The binder covers a stretch of target surface that runs from a helix with both charged and oily side chains, across an exposed strand, to a patch rich in arginine and lysine. The target is a DUF488 domain-containing protein from Bacillales, possibly just one domain of it, and the binder is a 94-residue minibinder that meets it with its second and third helices.

Target sequence: MELYTTGYEGELIDQWVEKLRDAGVTVLVDIRERAISRKKGFSKTALRNQLEANDISYLHYRDLGSPSEIRKKLMRDKDYISFFEQYNQHLNDQEEKLRELATILEHEKACLMCFEKNHRQCHRSAVVERLEKIYPGEVRVEHL

Starting binder: GAEEDVRDAERELKVIEQLPPSARLRRLKRLERKVERLLRKLYRELREFIQNARRQGISPEEIRKTVRQFIKLIERYQKVLFKIYRDIREAEKQ

Folding the sequences together gives this model.
Amino acid sequence: MELYTTGYEGELIDQWVEKLRDAGVTVLVDIRERAISRKKGFSKTALRNQLEANDISYLHYRDLGSPSEIRKKLMRDKDYISFFEQYNQHLNDQEEKLRELATILEHEKACLMCFEKNHRQCHRSAVVERLEKIYPGEVRVEHL
Amino acid sequence: GAEEDVRDAERELKVIEQLPPSARLRRLKRLERKVERLLRKLYRELREFIQNARRQGISPEEIRKTVRQFIKLIERYQKVLFKIYRDIREAEKQ
Repeated sequence: MELYTTGYEGELIDQWVEKLRDAGVTVLVDIRERAISRKKGFSKTALRNQLEANDISYLHYRDLGSPSEIRKKLMRDKDYISFFEQYNQHLNDQEEKLRELATILEHEKACLMCFEKNHRQCHRSAVVERLEKIYPGEVRVEHL
Repeated sequence: GAEEDVRDAERELKVIEQLPPSARLRRLKRLERKVERLLRKLYRELREFIQNARRQGISPEEIRKTVRQFIKLIERYQKVLFKIYRDIREAEKQ
């Protein structure tokens, strides 16, 4: 299974979509709890329209988003260790969603998206790690 | 099947949106749960299709064509859910 990840921090929508196309991504998987952004083109409707115009399917897995409670706590205390501990507890309840995602990955080049440029500061890295635990040796990841 | 089910959900949402805002919330929450159950069922059907197709020796390319049809249905279900979530937020502000 091939899996890509990317953030959109500091990027413009046209260049960002071109990056996905150049990688051969066929499905974008939005793992934001709320698919809303002040950056032009990155709110759900605008993003979906841009992706569909480029023959990339858009799926929104809101349950794989970082819950607002732990995200707000992170903004106050900058404690990434606590953040990932709490987010991983959230993922314990999301095994069904992770297996649904894996079903897509078997036949499509999917890319997980969230905001942060650095994947190590984003819950997308925890999703990748959990998929690698569920499907050991089956996931090949590239951070775009 | 799943295509008819999503059309039914789309029609039900349209009916709910024609009601006064005060009458929407309970029906929206009920429709939300129904569509979520249908979406889980759609994923189960996809997994069963893939498993059966592999046992029958169907080529990966042919499997992918059907998987893409399922993805289009999943997108359609998610569009309905997005509208329901938006309408619930608006109804809760009433």

All structures and binding effects here are computed, not measured, and may be mistaken. Mutations are always in the binder, and each mutant is built on the best design so far and compared with it.

## Y43F + E75G

Q: Y43 hydrogen-bonds to the target's Y61 and rests on its E100 and I104, while E75 lies near the target's E52. What does Y43F + E75G do?

A: It is predicted to boost binding, and both mutations are kept. F43 loses the hydrogen bond but still covers target E100 and I104. G75 hardly reaches the target, so removing repulsion between two glutamates may contribute.

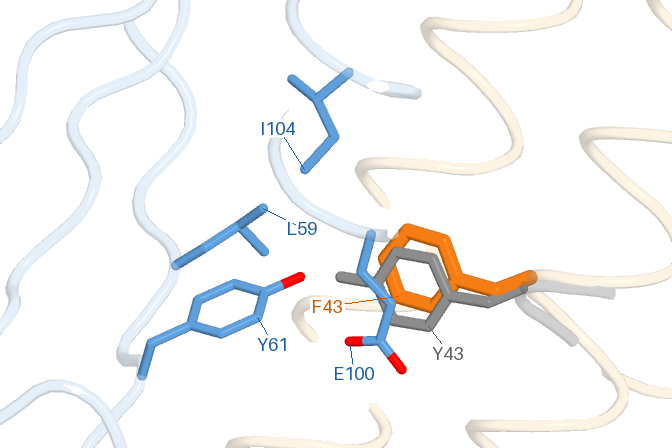
Y43F beside target L59, Y61, E100 and I104, with the old side chain gray, the new one orange and target residues blue. Each close-up shows one of several predicted models, with close polar atoms joined by dashes; the text counts only contacts that most of the models share.

## F43T + G75Y

Q: F43 covers target E100 and I104, and G75 grazes target R48, Y58 and L59. How does F43T + G75Y fare?

A: The pair is predicted to diminish binding sharply and is dropped. T43 no longer reaches I104, while Y75 presses against target K44, R48, Y58 and L59. Lost hydrophobic cover or crowding could be responsible.

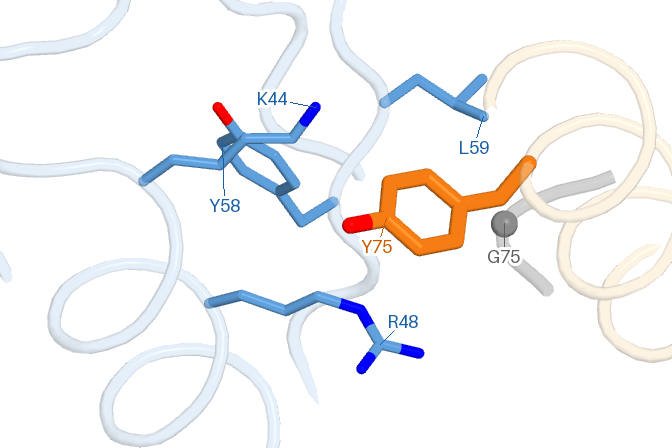
G75Y with target K44, R48, Y58 and L59.

## V67A

Q: V67 sits against the target's H107. What happens with V67A?

A: Predicted binding diminishes, so valine stays. Alanine only brushes target E108, and the binder's R68 loses its salt bridge to that residue. Valine's bulk probably helps seat this end of the interface.

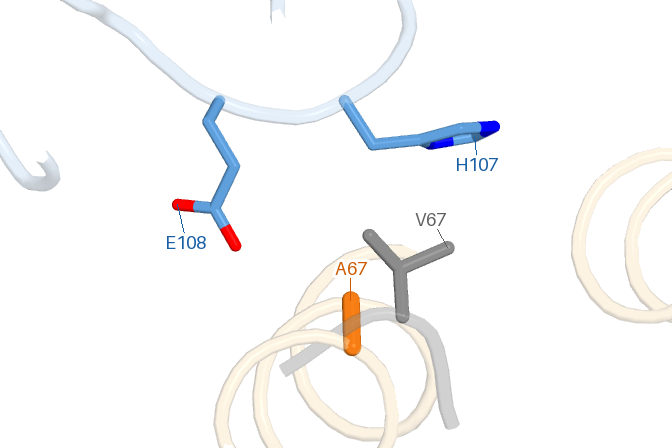
V67A near target H107 and E108.

## L46K + Q78E

Q: L46 touches target T103, while Q78 lies on target L59 and hydrogen-bonds to the backbone of H60. What about L46K + Q78E?

A: This mutant is predicted to diminish binding greatly and is discarded. Its placement on the target is uncertain, so contacts cannot explain the result. Burying either new charge could be costly.

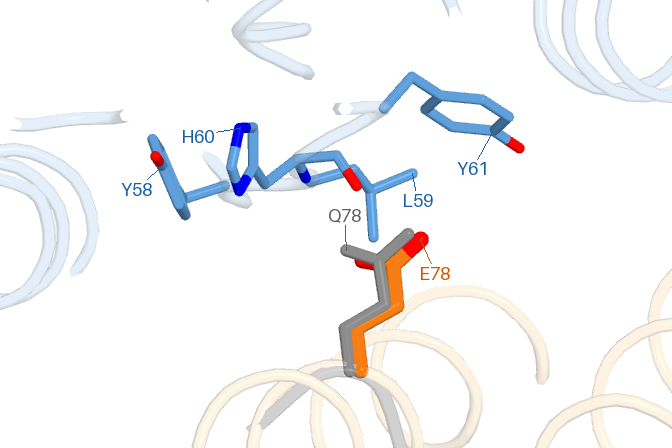
Q78E, overlaid on the earlier design's pose, with target Y58, L59, H60 and Y61.

## I50L + R64Q

Q: I50 rests on target H107, and R64 skims target H107 and E108. Does I50L + R64Q matter?

A: Predicted binding is essentially unchanged, and neither is adopted. Leucine keeps the H107 contact, while Q64 remains marginal, so the interface seems much as before.

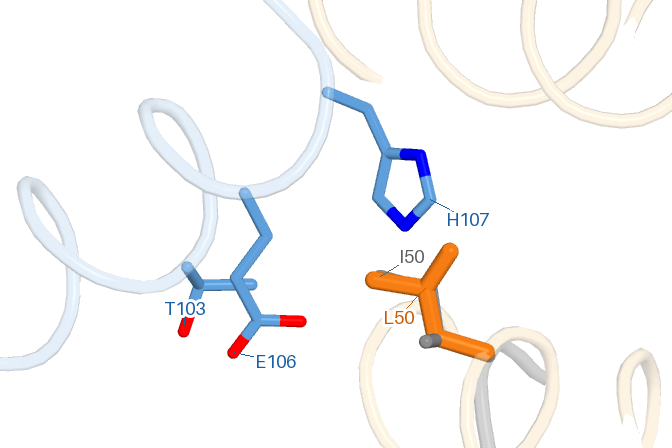
I50L with target T103, E106 and H107.

## F43R + R54S

Q: F43 contacts target E100 and I104, while R54 forms a salt bridge with target E106 and a hydrogen bond with H107. What follows from F43R + R54S?

A: Binding is predicted to diminish steeply, and the mutant is set aside. No reliable bound arrangement emerges. Giving up either the aromatic ring or the salt bridge might explain it.

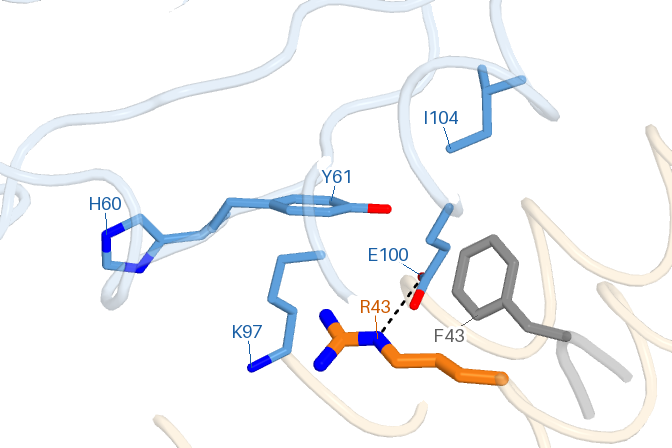
F43R with target H60, Y61, K97, E100 and I104.

## K79S + Y85F

Q: K79 lies against target R48, and Y85 against target R62. What is the effect of K79S + Y85F?

A: Together they are predicted to boost binding, and both carry forward. F85 stays on R62, while S79 only grazes target K44 and R48. Taking a lysine away from this positive patch plausibly helps, though the mutations are not tested separately.

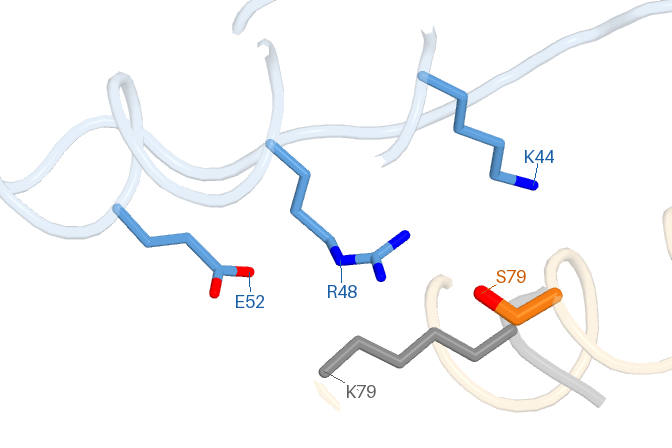
K79S near target K44, R48 and E52.

## F82Y

Q: F82 touches the target's K44. What does F82Y do?

A: It is predicted to boost binding greatly and joins the best design so far. Y82 contacts target R34, K44, H60 and R62, and hydrogen-bonds to the backbone of A35. The added hydroxyl likely anchors the ring among these side chains.

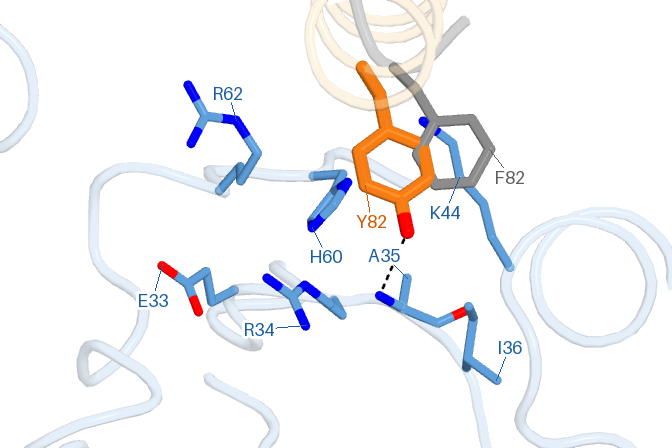
F82Y among target E33, R34, A35, I36, K44, H60 and R62.

## F85S + R89K

Q: F85 leans on target R62, and R89 sits near the like-charged target R34. How does F85S + R89K compare?

A: The mutant is predicted to diminish binding and is not kept. S85 scarcely reaches R62, and K89 makes no lasting contact. Losing the ring against the arginine is a likely cause.

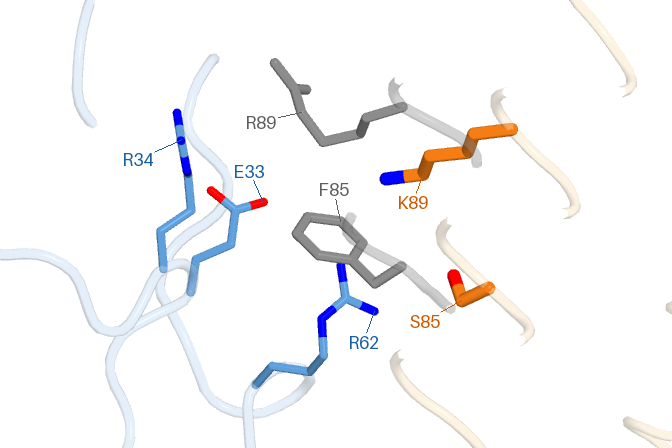
F85S + R89K with target E33, R34 and R62.

## R86M + R89E

Q: R86 has no consistent target contact, and R89 still faces target R34. What comes of R86M + R89E?

A: A boost in binding is predicted, and both are retained. E89 forms a salt bridge with R34, which the binder's F85 now also touches, while M86 makes no regular contact. Turning repulsion into attraction is the likelier explanation, though removing R86's charge may help too.

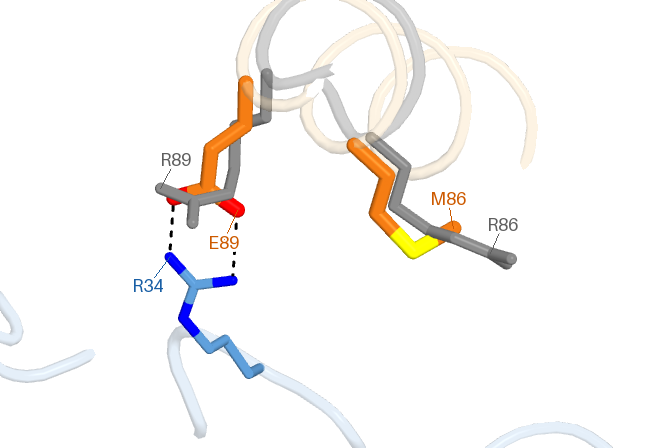
R86M + R89E near target R34.

## I50L + R54K

Q: I50 contacts target H107, and R54 pairs with target E106. What does I50L + R54K change?

A: It is predicted to leave binding about level and is passed over. L50 holds the H107 contact, but K54 loses the salt bridge, suggesting that this pairing is dispensable.

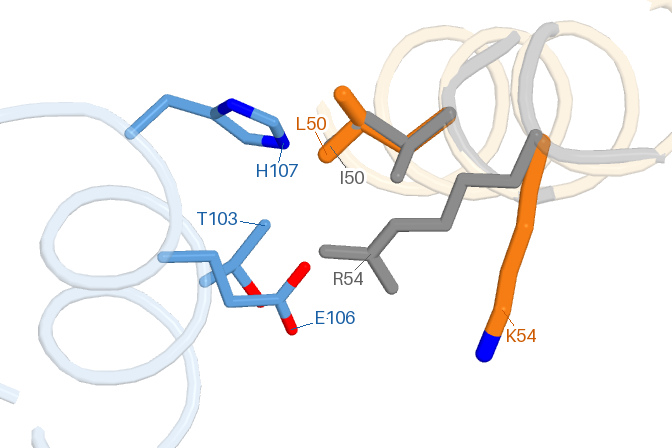
I50L + R54K with target T103, E106 and H107.

## I58V + S79D

Q: I58, in a binder loop, has no stable target contact, and S79 now hydrogen-bonds to target K44. What about I58V + S79D?

A: Little change in binding is predicted, so neither is taken up. V58 likewise makes no steady contact, while D79 forms salt bridges with target K44 and R48. The cost of stripping water from these charges may offset their attraction.

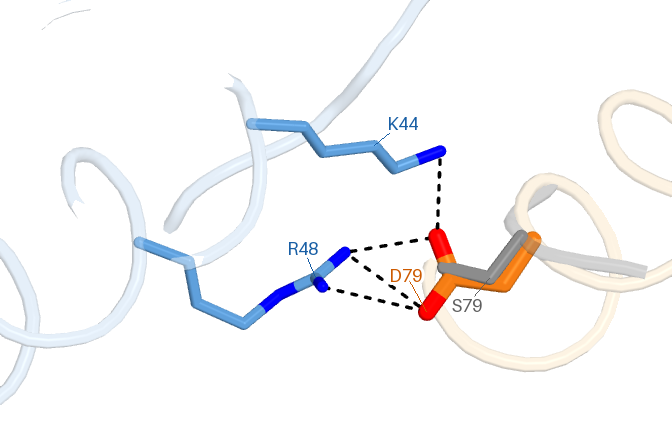
S79D with target K44 and R48.

## F43K

Q: F43 lies across target E100 and I104. How does F43K fare?

A: Lysine is predicted to diminish binding severely, so phenylalanine stays. K43 gains a salt bridge with E100 but leaves I104, and the binder's R40 and L46 lose their contacts with target E96 and T103. A charge pair apparently cannot replace the ring's hydrophobic packing.

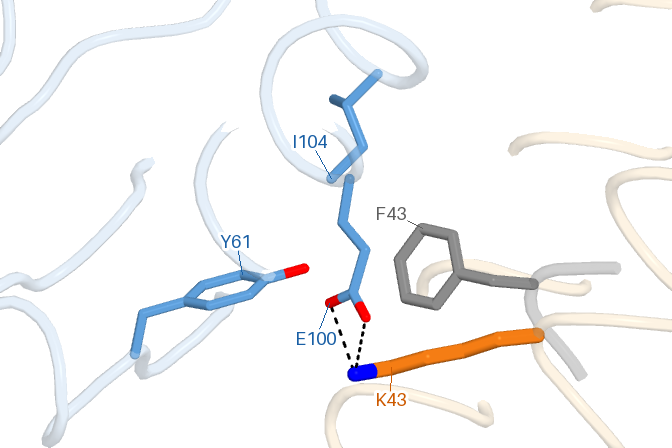
F43K beside target Y61, E100 and I104.

## I50M + Q78I

Q: I50 touches target H107, while Q78 contacts target L59 and Y61 and hydrogen-bonds to the H60 backbone. What happens with I50M + Q78I?

A: Predicted binding diminishes drastically, and both are dropped. The mutant cannot be placed with confidence. Isoleucine's side chain cannot make glutamine's hydrogen bond, a plausible cause, although M50 may contribute.

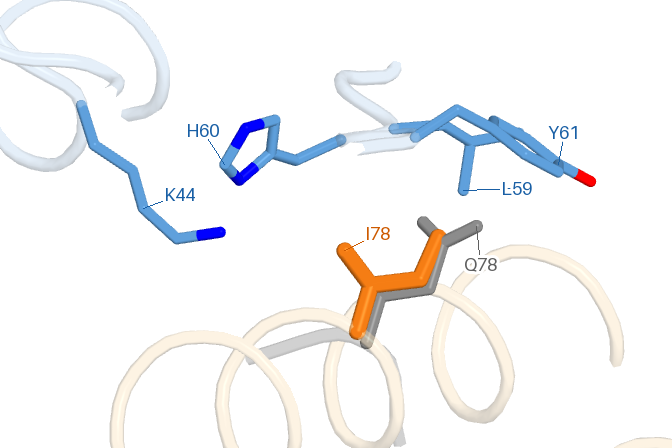
Q78I, overlaid on the earlier design's pose, with target K44, L59, H60 and Y61.

## I50S + Y82K

Q: I50 rests on target H107, and Y82 sits among target R34, K44, H60 and R62, bonded to the A35 backbone. What does I50S + Y82K do?

A: It is predicted to diminish binding heavily and is left behind. S50 hydrogen-bonds to target E106 and H107, but K82 keeps only the contact with K44, a like charge. Losing the tyrosine's network probably matters most.

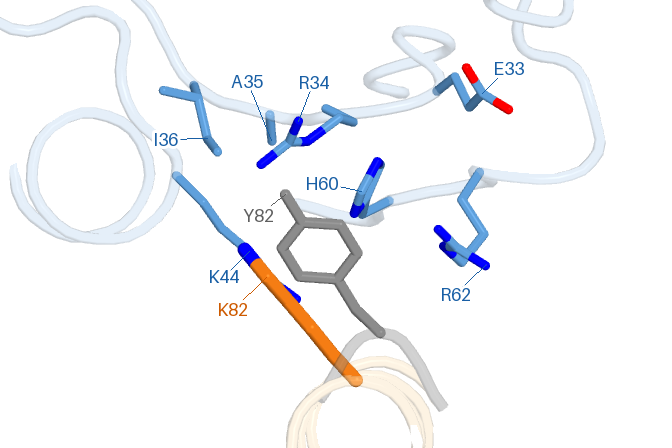
Y82K among target E33, R34, A35, I36, K44, H60 and R62.

## F85M + E89T

Q: F85 touches target E33, R34 and R62, and E89 pairs with R34. How does F85M + E89T compare?

A: Binding is predicted to diminish, so the earlier residues remain. M85 touches only R62, and T89 has no lasting contact. Both let go of R34, which may account for the decline.

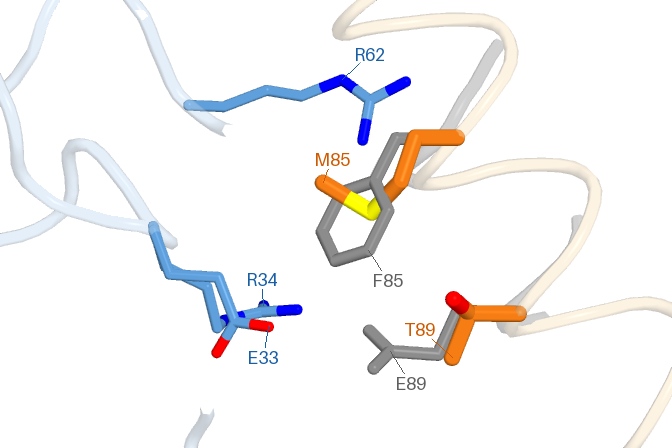
F85M + E89T with target E33, R34 and R62.

## I50L + N52E

Q: I50 lies on target H107, and N52 has no persistent target contact. What is the effect of I50L + N52E?

A: Predicted binding holds roughly steady, and neither is kept. Leucine again appears to stand in for isoleucine on H107, and the binder's E52 finds no partner.

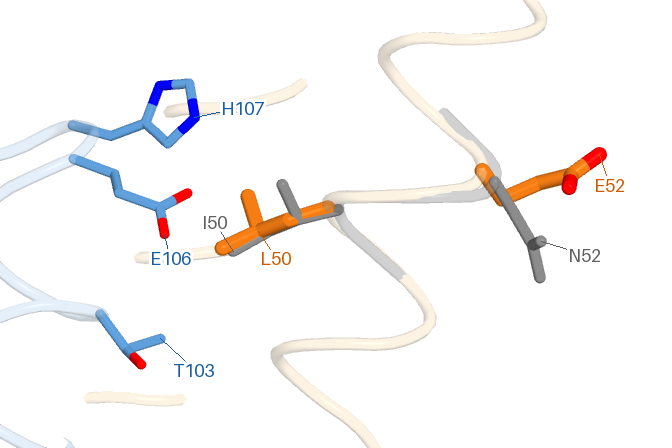
I50L + N52E with target T103, E106 and H107.

## F43R + Y82F

Q: F43 covers target E100 and I104, while Y82 contacts target R34, K44, H60 and R62 and hydrogen-bonds to the A35 backbone. What follows from F43R + Y82F?

A: The pair is predicted to diminish binding strongly and is discarded. R43 forms a salt bridge with E100 but leaves I104 and approaches the positive target K97. F82 keeps extensive contacts without the hydrogen bond. Given the single mutants F43K and F82Y, both losses probably count.

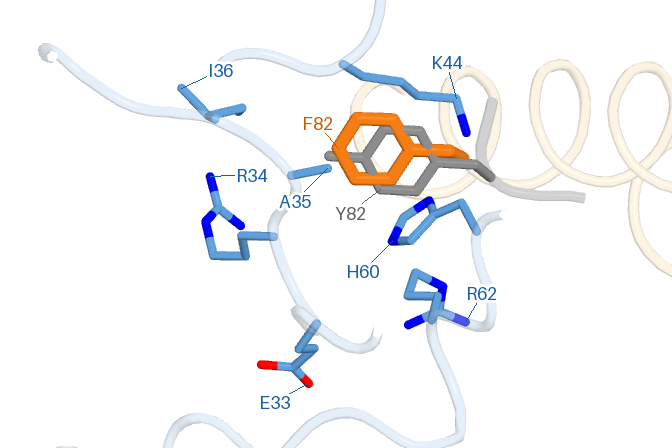
Y82F among target E33, R34, A35, I36, K44, H60 and R62.

## What the target favors

The best design overall carries Y43F + E75G + K79S + F82Y + Y85F + R86M + R89E. It is predicted to bind far better than the starting design, with a confidently modelled interface.

Final binder: GAEEDVRDAERELKVIEQLPPSARLRRLKRLERKVERLLRKLFRELREFIQNARRQGISPEEIRKTVRQFIKLIGRYQSVLYKIFMDIEEAEKQ

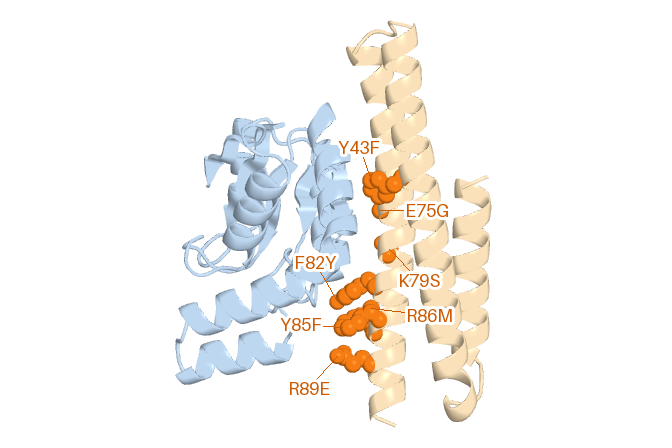
The final complex, with the target pale blue, the binder pale orange and side chains that differ from the start as orange spheres.

Along the target's helix, the predictions favor an aromatic ring at binder position 43, covering E100 and I104. They also favor hydrophobic side chains against target H107: valine over alanine at 67, and isoleucine or leucine at 50. On the target's strand, they support keeping the binder's Q78, bonded to the H60 backbone, although it is only ever changed alongside another residue.

At the target's positive patch, the clearest preference is tyrosine at binder position 82, which reaches the A35 backbone. Paired mutations also point to a ring at 85 against target R62, glutamate at 89 facing target R34, and serine or aspartate at 79.

The predictions argue against putting a positive charge or a small polar residue at 43, and against presenting lysine or arginine to the positive patch. Extra salt bridges bring no assured gain, especially when they displace a well-packed ring.